Engineer: The target is the C-type lysozyme inhibitor domain-containing protein from Rhodoplanes elegans.

Target sequence: MYITASAIVISLVVAAGAQEGQRLSCTGAMIEPTALAKTPQTIQVTVKSGNVSVDAGGKTTDARVVSNNTIQLKFEAGDLVGEYFHYTGQLFIIYPSGHLAQMTCSKK

Starting nanobody: QVQLQESGGGLVQAGGSLRLSCAVSGILLAGAFMYWYRQAPGKQRELVAIISPGGLTYYADSAKGRFTISRDNTKNTVYLQMDNLKPEDTAVYYCNAFSSDVFYWGQGTQVTVSS

A model of the two together, with the target as the first chain:
């Protein structure tokens, strides 16, 4: 006869590291290794189970997760290596050419 | 006010080893990218190695398997261990810090590898 709605508030326990499907919108610079010339860069990063997709300038690189903890996400694809610091939002990628992407990201 | 001071260069026989140090003041090493570059007379400066704030490392092809970049954050110092040295490694070696969108250079240390 009477409908009682009990709202169960599920308290989300803060999980360490980046979540499945997490999207990162990143802006910063690409640094050329010889002359240290800096050019503006934007990168989109998507974290999926065991993998990271790095999308820059219409090119997508799929990297595997090396580790993902409360401090940082580390990933690699061959000689490409990257790290993302969860609390500062900093993303660093070192490309096989020695180019460095130094980025600041926001979660989407 | 940021200063980088290289040391540990010198004369060494081919096949030998040297360890370069780069003492850093004015910035915390933990927040910086640290680079080793080298420049031989009449040549362009070339990248040798990078270490990221989180400890990612990169080596140029000429250095892979022979050189190791490392750091000690408690001493605010970066190292380059150079093994199996060749005459082609003769150059002035520079450390470089990239922090807060600024590059800082050391004065360089001479490495000479005799055959």
């Amino acid at each position: 006869m009477y409908i009682t709605a009990s709202a169960i508030v599920i308290s989300l326990v803060v999980a360490a590291g980046a979540q499945e499907g997490q999207r990162l919108s990143c802006t910063g610079a690409m640094i050329e290794p010889t002359a240290l010339a800096k050019t503006p860069q934007t990168i989109q990063v998507t974290v999926k189970s065991g993998n990271v997709s790095v999308d820059a300038g219409g090119k997508t690189t799929d990297a595997r997760v090396v580790s993902n903890n409360t401090i940082q996400l580390k990933f690699e694809a061959g000689d490409l290596v990257g790290e993302y610091f969860h609390y500062t939002g900093q993303l660093f990628i070192i490309y096989p050419s020695g180019h460095l992407a130094q980025m600041t990201c926001s979660k989407k | 006010q940021v200063q980088l001071q290289e040391s540990g260069g010198g004369l060494v026989q081919a096949g030998g080893s040297l360890r370069l140090s780069c003492a850093v003041s004015g910035i915390l090493l933990a927040g910086a990218f640290m680079y080793w570059y080298r420049q031989a007379p009449g040549k362009q400066r070339e990248l040798v190695a990078i270490i990221s704030p989180g400890g990612l490392t990169y080596y140029a092809d000429s250095a892979k398997g022979r050189f190791t970049i490392s750091r000690d954050n408690t001493k605010n110092t970066v190292y380059l261990q150079m093994d199996n040295l060749k005459p082609e490694d003769t150059a002035v070696y520079y450390c470089n810090a990239f922090s807060s969108d600024v590059f800082y250079w050391g004065q360089g240390t001479q490495v000479t590898v005799s055959s």

Analyst: All the structures and binding changes here are computed predictions, not laboratory observations.

Engineer: With residues numbered sequentially along each chain, does P53V+L56T in the nanobody improve binding, or is it a liability?

Analyst: It's a predicted liability, so the start remains the current lead. In CDR2, position 53 shifts from target F92 to F85. T56 gains hydrogen bonds to target K74 and E83 and keeps V81, but loses leucine's packing against G82 and E83. Either substitution could be responsible.

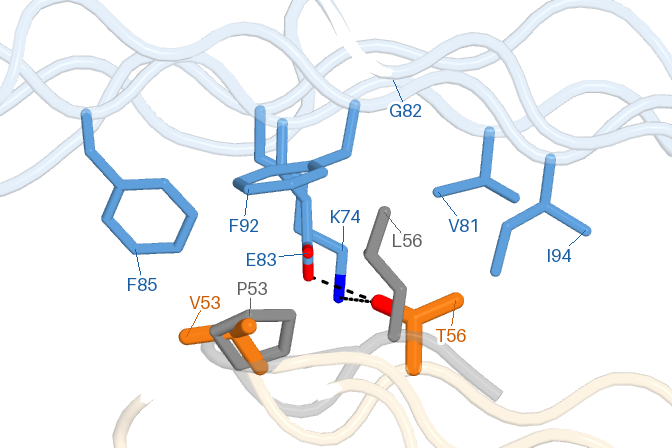
L56T and P53V near target K74, E83, F85 and F92, with old side chains gray, new ones orange and target residues blue. Only one of the repeated predictions is pictured each time, with dashes for its possible hydrogen bonds; the text goes by what most predictions agree on, which may be fewer bonds.

Engineer: Does P53I+L56M+Y58I leave binding intact?

Analyst: Yes, and predicted binding improves, making this the current lead. I53 meets target F85, and M56 lies against target K74 and V81. I58 gives up tyrosine's hydrogen bond to the target P96 backbone but adds target V81 and Y95. Better hydrophobic packing across CDR2 may outweigh the lost polar contacts, including binder D101's salt bridge to target K38.

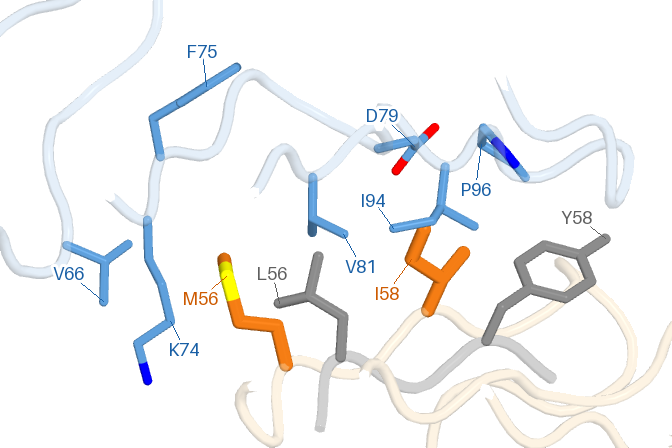
L56M and Y58I beside target K74, V81, I94 and P96.

Engineer: Could M34V+F103G boost affinity?

Analyst: Yes, a gain is predicted, and both substitutions join the current lead. Position 34 in CDR1 has no steady target contact either way. In CDR3, removing the ring gives up target I31 and P33. Meanwhile, binder Y35 gains a hydrogen bond to the target G98 backbone, and binder D101 regains its salt bridge, so the benefit may be indirect.

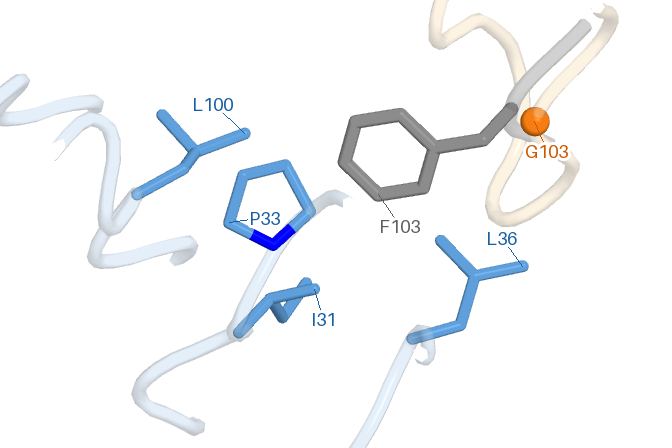
F103G near target I31, P33 and L36.

Engineer: Is Y35F+N96T worth it?

Analyst: Probably not; binding is predicted to fall sharply. F35 in CDR1 lacks tyrosine's hydroxyl and loses both the hydrogen bond and the packing with target G98. T96 in CDR3 loses only a glancing contact with target P33. The hydroxyl is the likelier cause, though it isn't isolated.

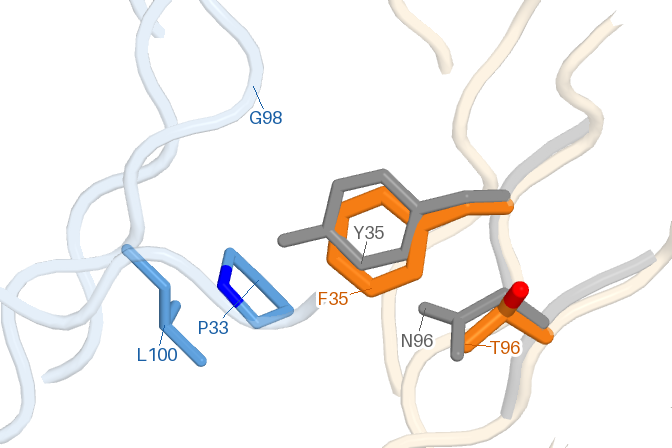
Y35F and N96T beside target P33, G98 and L100.

Engineer: Does I58F help binding, or hurt it?

Analyst: It hurts predicted binding badly. The ring keeps target I94 and P96 but trades V81 and Y95 for G98, while binder Y35 loses its hold on target P33 and G98. A bulky aromatic here seems to displace Y35.

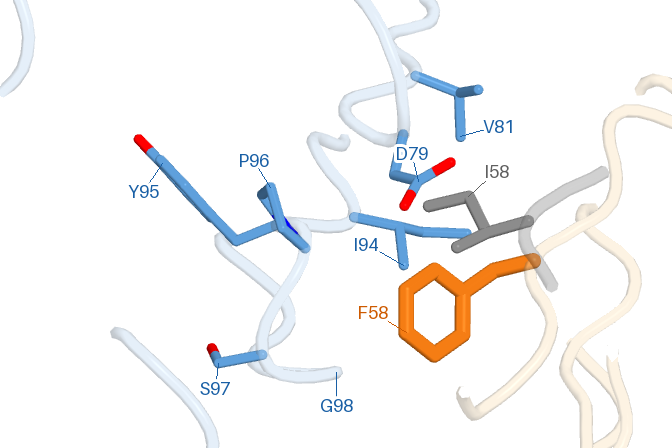
I58F among target V81, I94, P96 and G98.

Engineer: Does binding survive I58F+D101W?

Analyst: No, it's predicted to be severely impaired. Binder Y35 loses the same contacts. In CDR3, W101 replaces the salt bridge to target K38 and hydrogen bond to Q102 with packing against G28 and Q102. Since I58F is costly alone, this shows only that tryptophan doesn't rescue it.

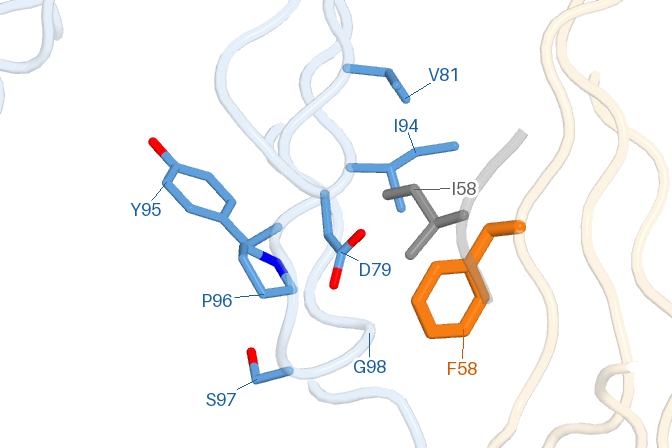
I58F beside target V81, I94, Y95 and G98.

Engineer: Could M56S strengthen binding?

Analyst: No, binding is expected to stay level, and the current lead keeps methionine. M56 rests against target V66, K74, V81 and E83. Serine keeps the V81 contact and hydrogen-bonds to the two charged residues, which may compensate for its smaller packing surface.

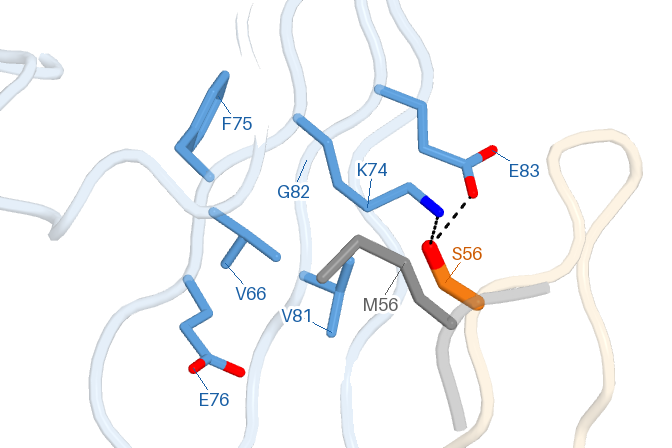
M56S near target V66, K74, V81 and E83.

Engineer: What about G55S? Worth it?

Analyst: Not for binding; no real change is expected, so glycine stays. Both residues merely graze target E83 from CDR2, which suggests this position contributes little directly.

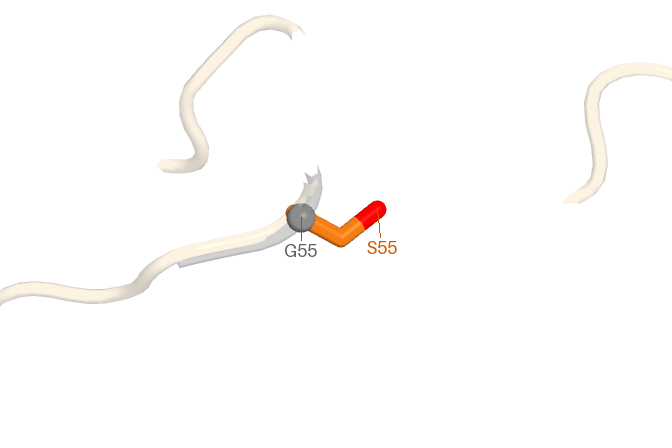
G55S, with no target residue close enough to be drawn.

Engineer: Is F33N+D101W an improvement or a liability?

Analyst: A large predicted liability. In CDR1, N33 keeps target I94 but loses F92 and L100, and W101 again forfeits the salt bridge to target K38. Putting a polar residue on a hydrophobic patch and removing a charge pair could both contribute.

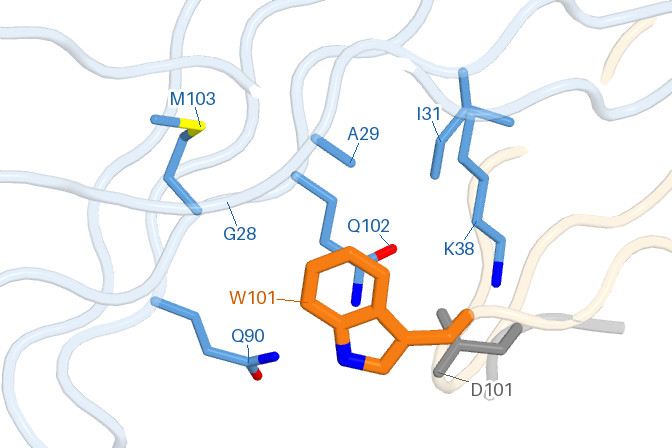
D101W near target I31, K38 and Q102.

Engineer: Does N96D+D101S leave binding intact?

Analyst: No, predicted binding drops steeply. The complex has no reliable modelled arrangement, so new contacts can't explain it. Serine cannot form D101's salt bridge to target K38, but the added charge at binder position 96 may matter too.

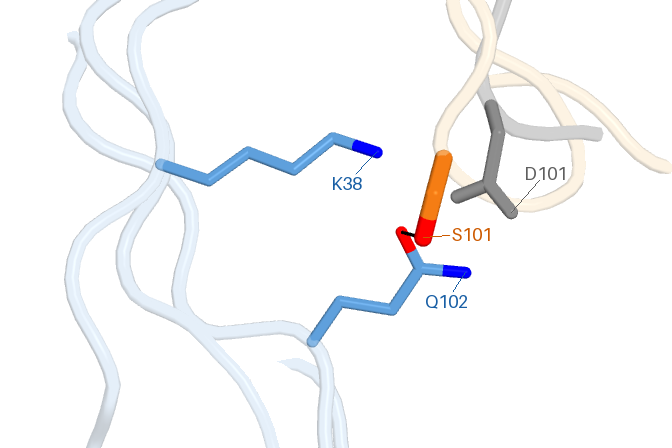
D101S with target K38 and Q102.

Engineer: Could S52W boost affinity?

Analyst: No, a large reduction is predicted, and the binder's placement becomes uncertain. S52 in CDR2 hydrogen-bonds to target E83. Tryptophan removes that hydroxyl and is probably too large for the space.

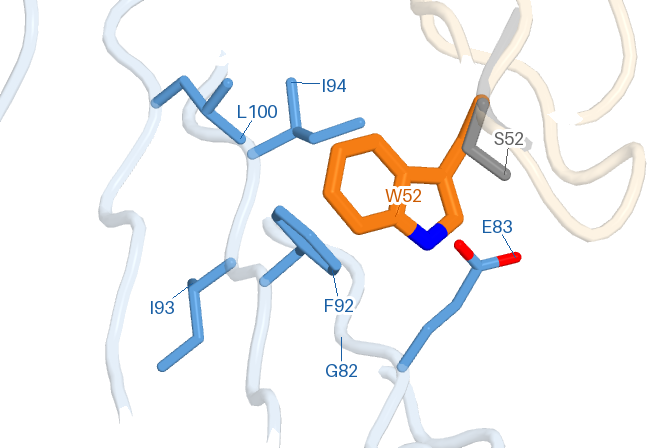
S52W laid onto the earlier design's pose, near target E83, F92 and I94.

Engineer: Would Y35N+I58T+G103R be worthwhile?

Analyst: Probably not; a steep fall in binding is predicted. N35 has no steady target contact, and T58 leaves the patch around target V81 and I94 for D79. R103 hydrogen-bonds to the backbone of target E32, P33 and A35, apparently too little to offset those losses.

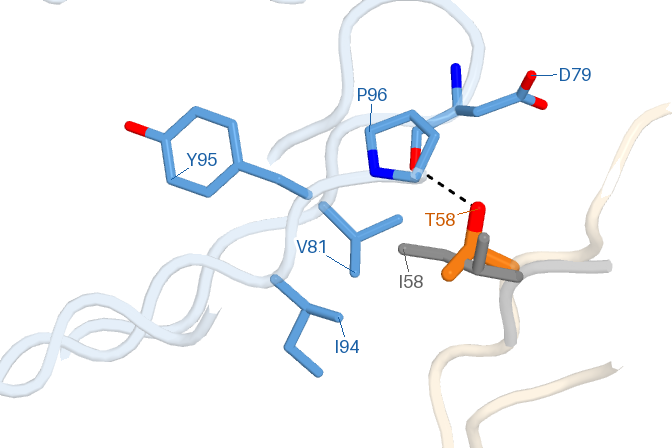
I58T near target D79, V81 and I94.

Engineer: Does I50V+I58E improve binding, or weaken it?

Analyst: It greatly weakens predicted binding, leaving no trustworthy pose. Both CDR2 isoleucines touch target I94 in the current lead. Shortening one and charging the other plausibly spoils that hydrophobic cluster, particularly with acidic target D79 nearby.

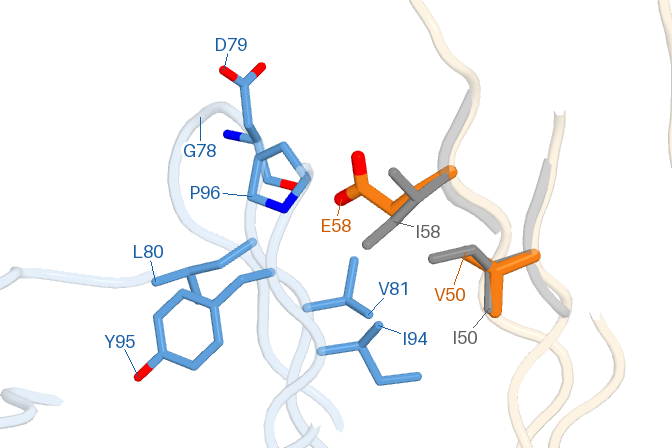
I58E and I50V laid onto the earlier design's pose, near target D79, V81 and I94.

Engineer: Does binding hold up with S52D+G103W?

Analyst: No, it's predicted to suffer heavily. D52 puts a negative charge beside target E83, where serine offers a hydrogen bond, so repulsion is a likely factor. W103 gains contacts with target P33, T34 and A35, but binder F98 loses target L36, so the tryptophan may share the blame.

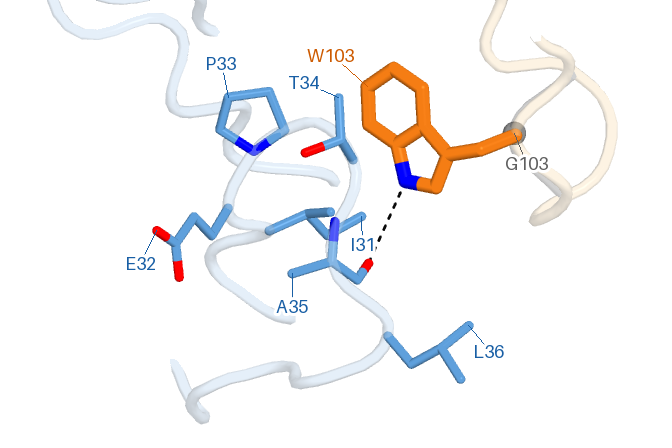
G103W beside target P33, T34, A35 and L36.

Engineer: Could S52E+I53P tighten binding?

Analyst: No, much weaker binding is expected, with no dependable geometry to inspect. E52 might repel target E83, and restoring proline removes the isoleucine that reaches target F85.

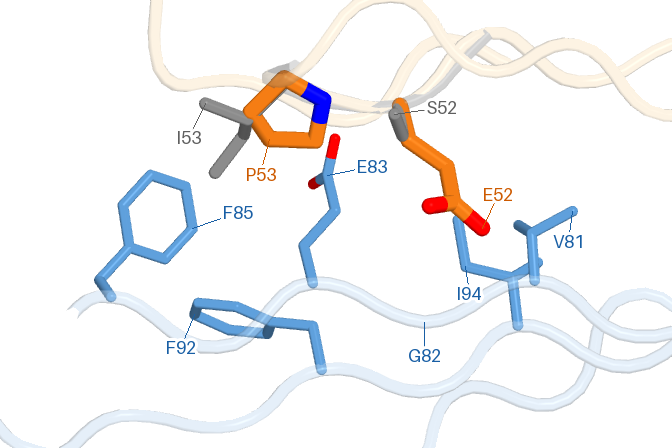
S52E and I53P laid onto the earlier design's pose, near target E83, F85 and F92.

Engineer: Is F33L+Y35F+N96G worth making?

Analyst: Probably not; predicted binding falls a long way. The pose is unresolved, so the cause stays open. As with Y35F+N96T, this design both alters binder N96 and removes the hydroxyl that bonds to target G98.

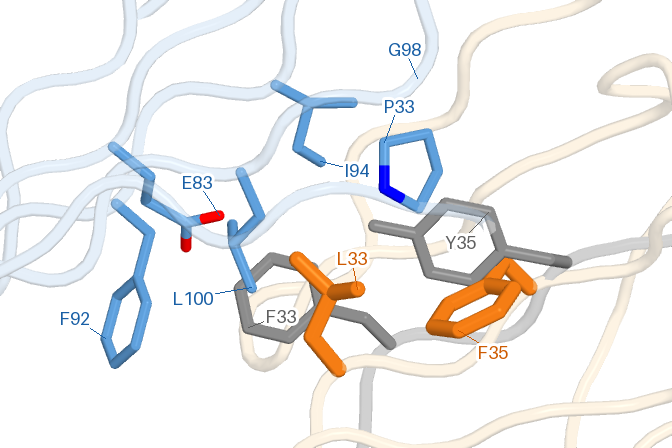
F33L and Y35F near target P33, F92, G98 and L100.

Engineer: Is Y35L+I58L a gain or a liability?

Analyst: It's a predicted liability. L58 keeps isoleucine's partners and adds target L80, but L35 only brushes target P33 and G98, without the hydrogen bond. Binder D101 also loses its bond to target Q102. The contacts point more toward position 35 than 58.

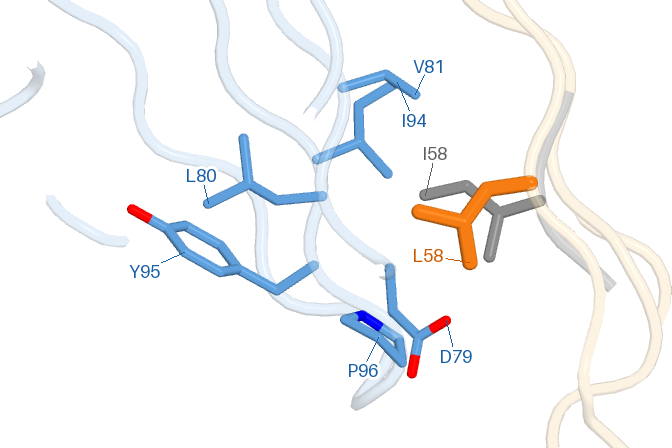
I58L among target L80, V81, I94 and P96.

Engineer: Does S52R+F98Q preserve binding?

Analyst: No, a major loss is predicted, and the binder finds no convincing placement. Arginine could in principle pair with target E83, but may not fit. Glutamine replaces a CDR3 ring that covers target I31, L36 and L100, so either substitution could be costly.

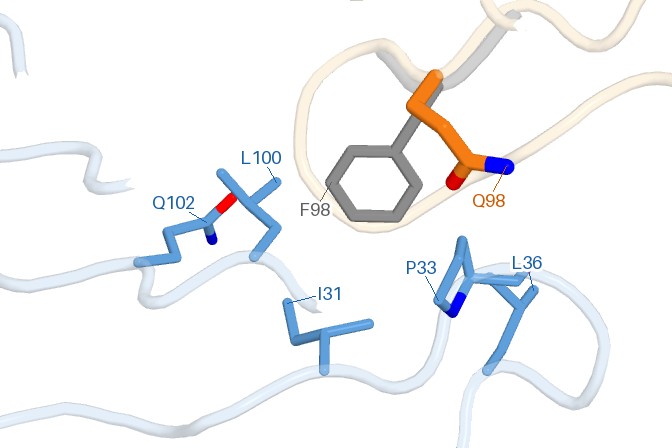
F98Q laid onto the earlier design's pose, near target I31, L36 and L100.

Engineer: Could F33I boost affinity?

Analyst: Yes, predicted binding improves, and this becomes the current lead. I33 keeps target I94 and L100 while giving up F92. The contacts alone don't explain the gain; perhaps a compact, branched hydrophobe fits these strands more comfortably than a ring.

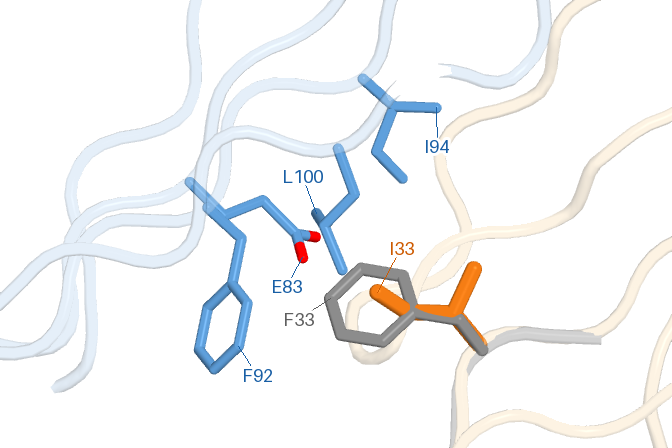
F33I beside target F92, I94 and L100.

Engineer: Which design is best overall?

Analyst: The one carrying F33I+M34V+P53I+L56M+Y58I+F103G. It's predicted to bind far better than the start, with a confidently modelled interface.

Final sequence: QVQLQESGGGLVQAGGSLRLSCAVSGILLAGAIVYWYRQAPGKQRELVAIISIGGMTIYADSAKGRFTISRDNTKNTVYLQMDNLKPEDTAVYYCNAFSSDVGYWGQGTQVTVSS

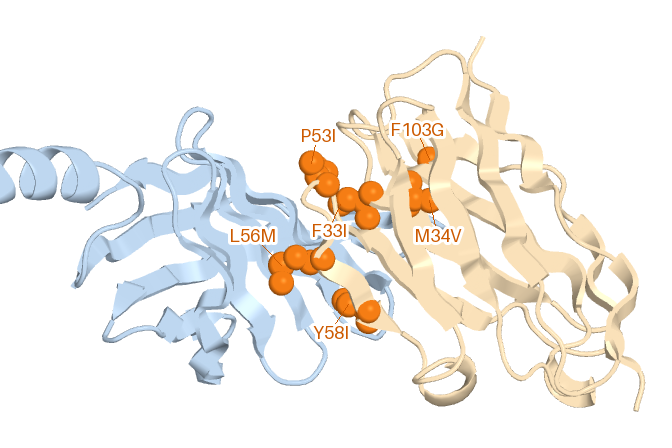
The whole final complex, with the target pale blue, the binder pale orange and side chains that differ from the start as orange spheres.

Engineer: What does this target want from a binder?

Analyst: The predictions favor compact hydrophobes against its strands: binder I33, I50 and I58 around target I94, and binder I53 against target F85 and F92. Binder F98 adds a ring over target I31, L36 and L100.

They also favor keeping specific polar contacts. Binder Y35 bonds to the target G98 backbone, small S52 to target E83, and the G54 backbone to target K74 and E83. Binder D101 pairs with target K38, and framework K64 with target D79. Binder position 56 accepts methionine or serine, and 55 accepts glycine or serine.

The clearest things to avoid in the binder are tryptophan at 52 and phenylalanine at 58, each predicted to be very costly alone. Charges at 52 or 58, polar residues at 33 or 98, bulk at 103, and replacing Y35, N96 or D101 also look unfavorable, though that evidence comes only from combined substitutions.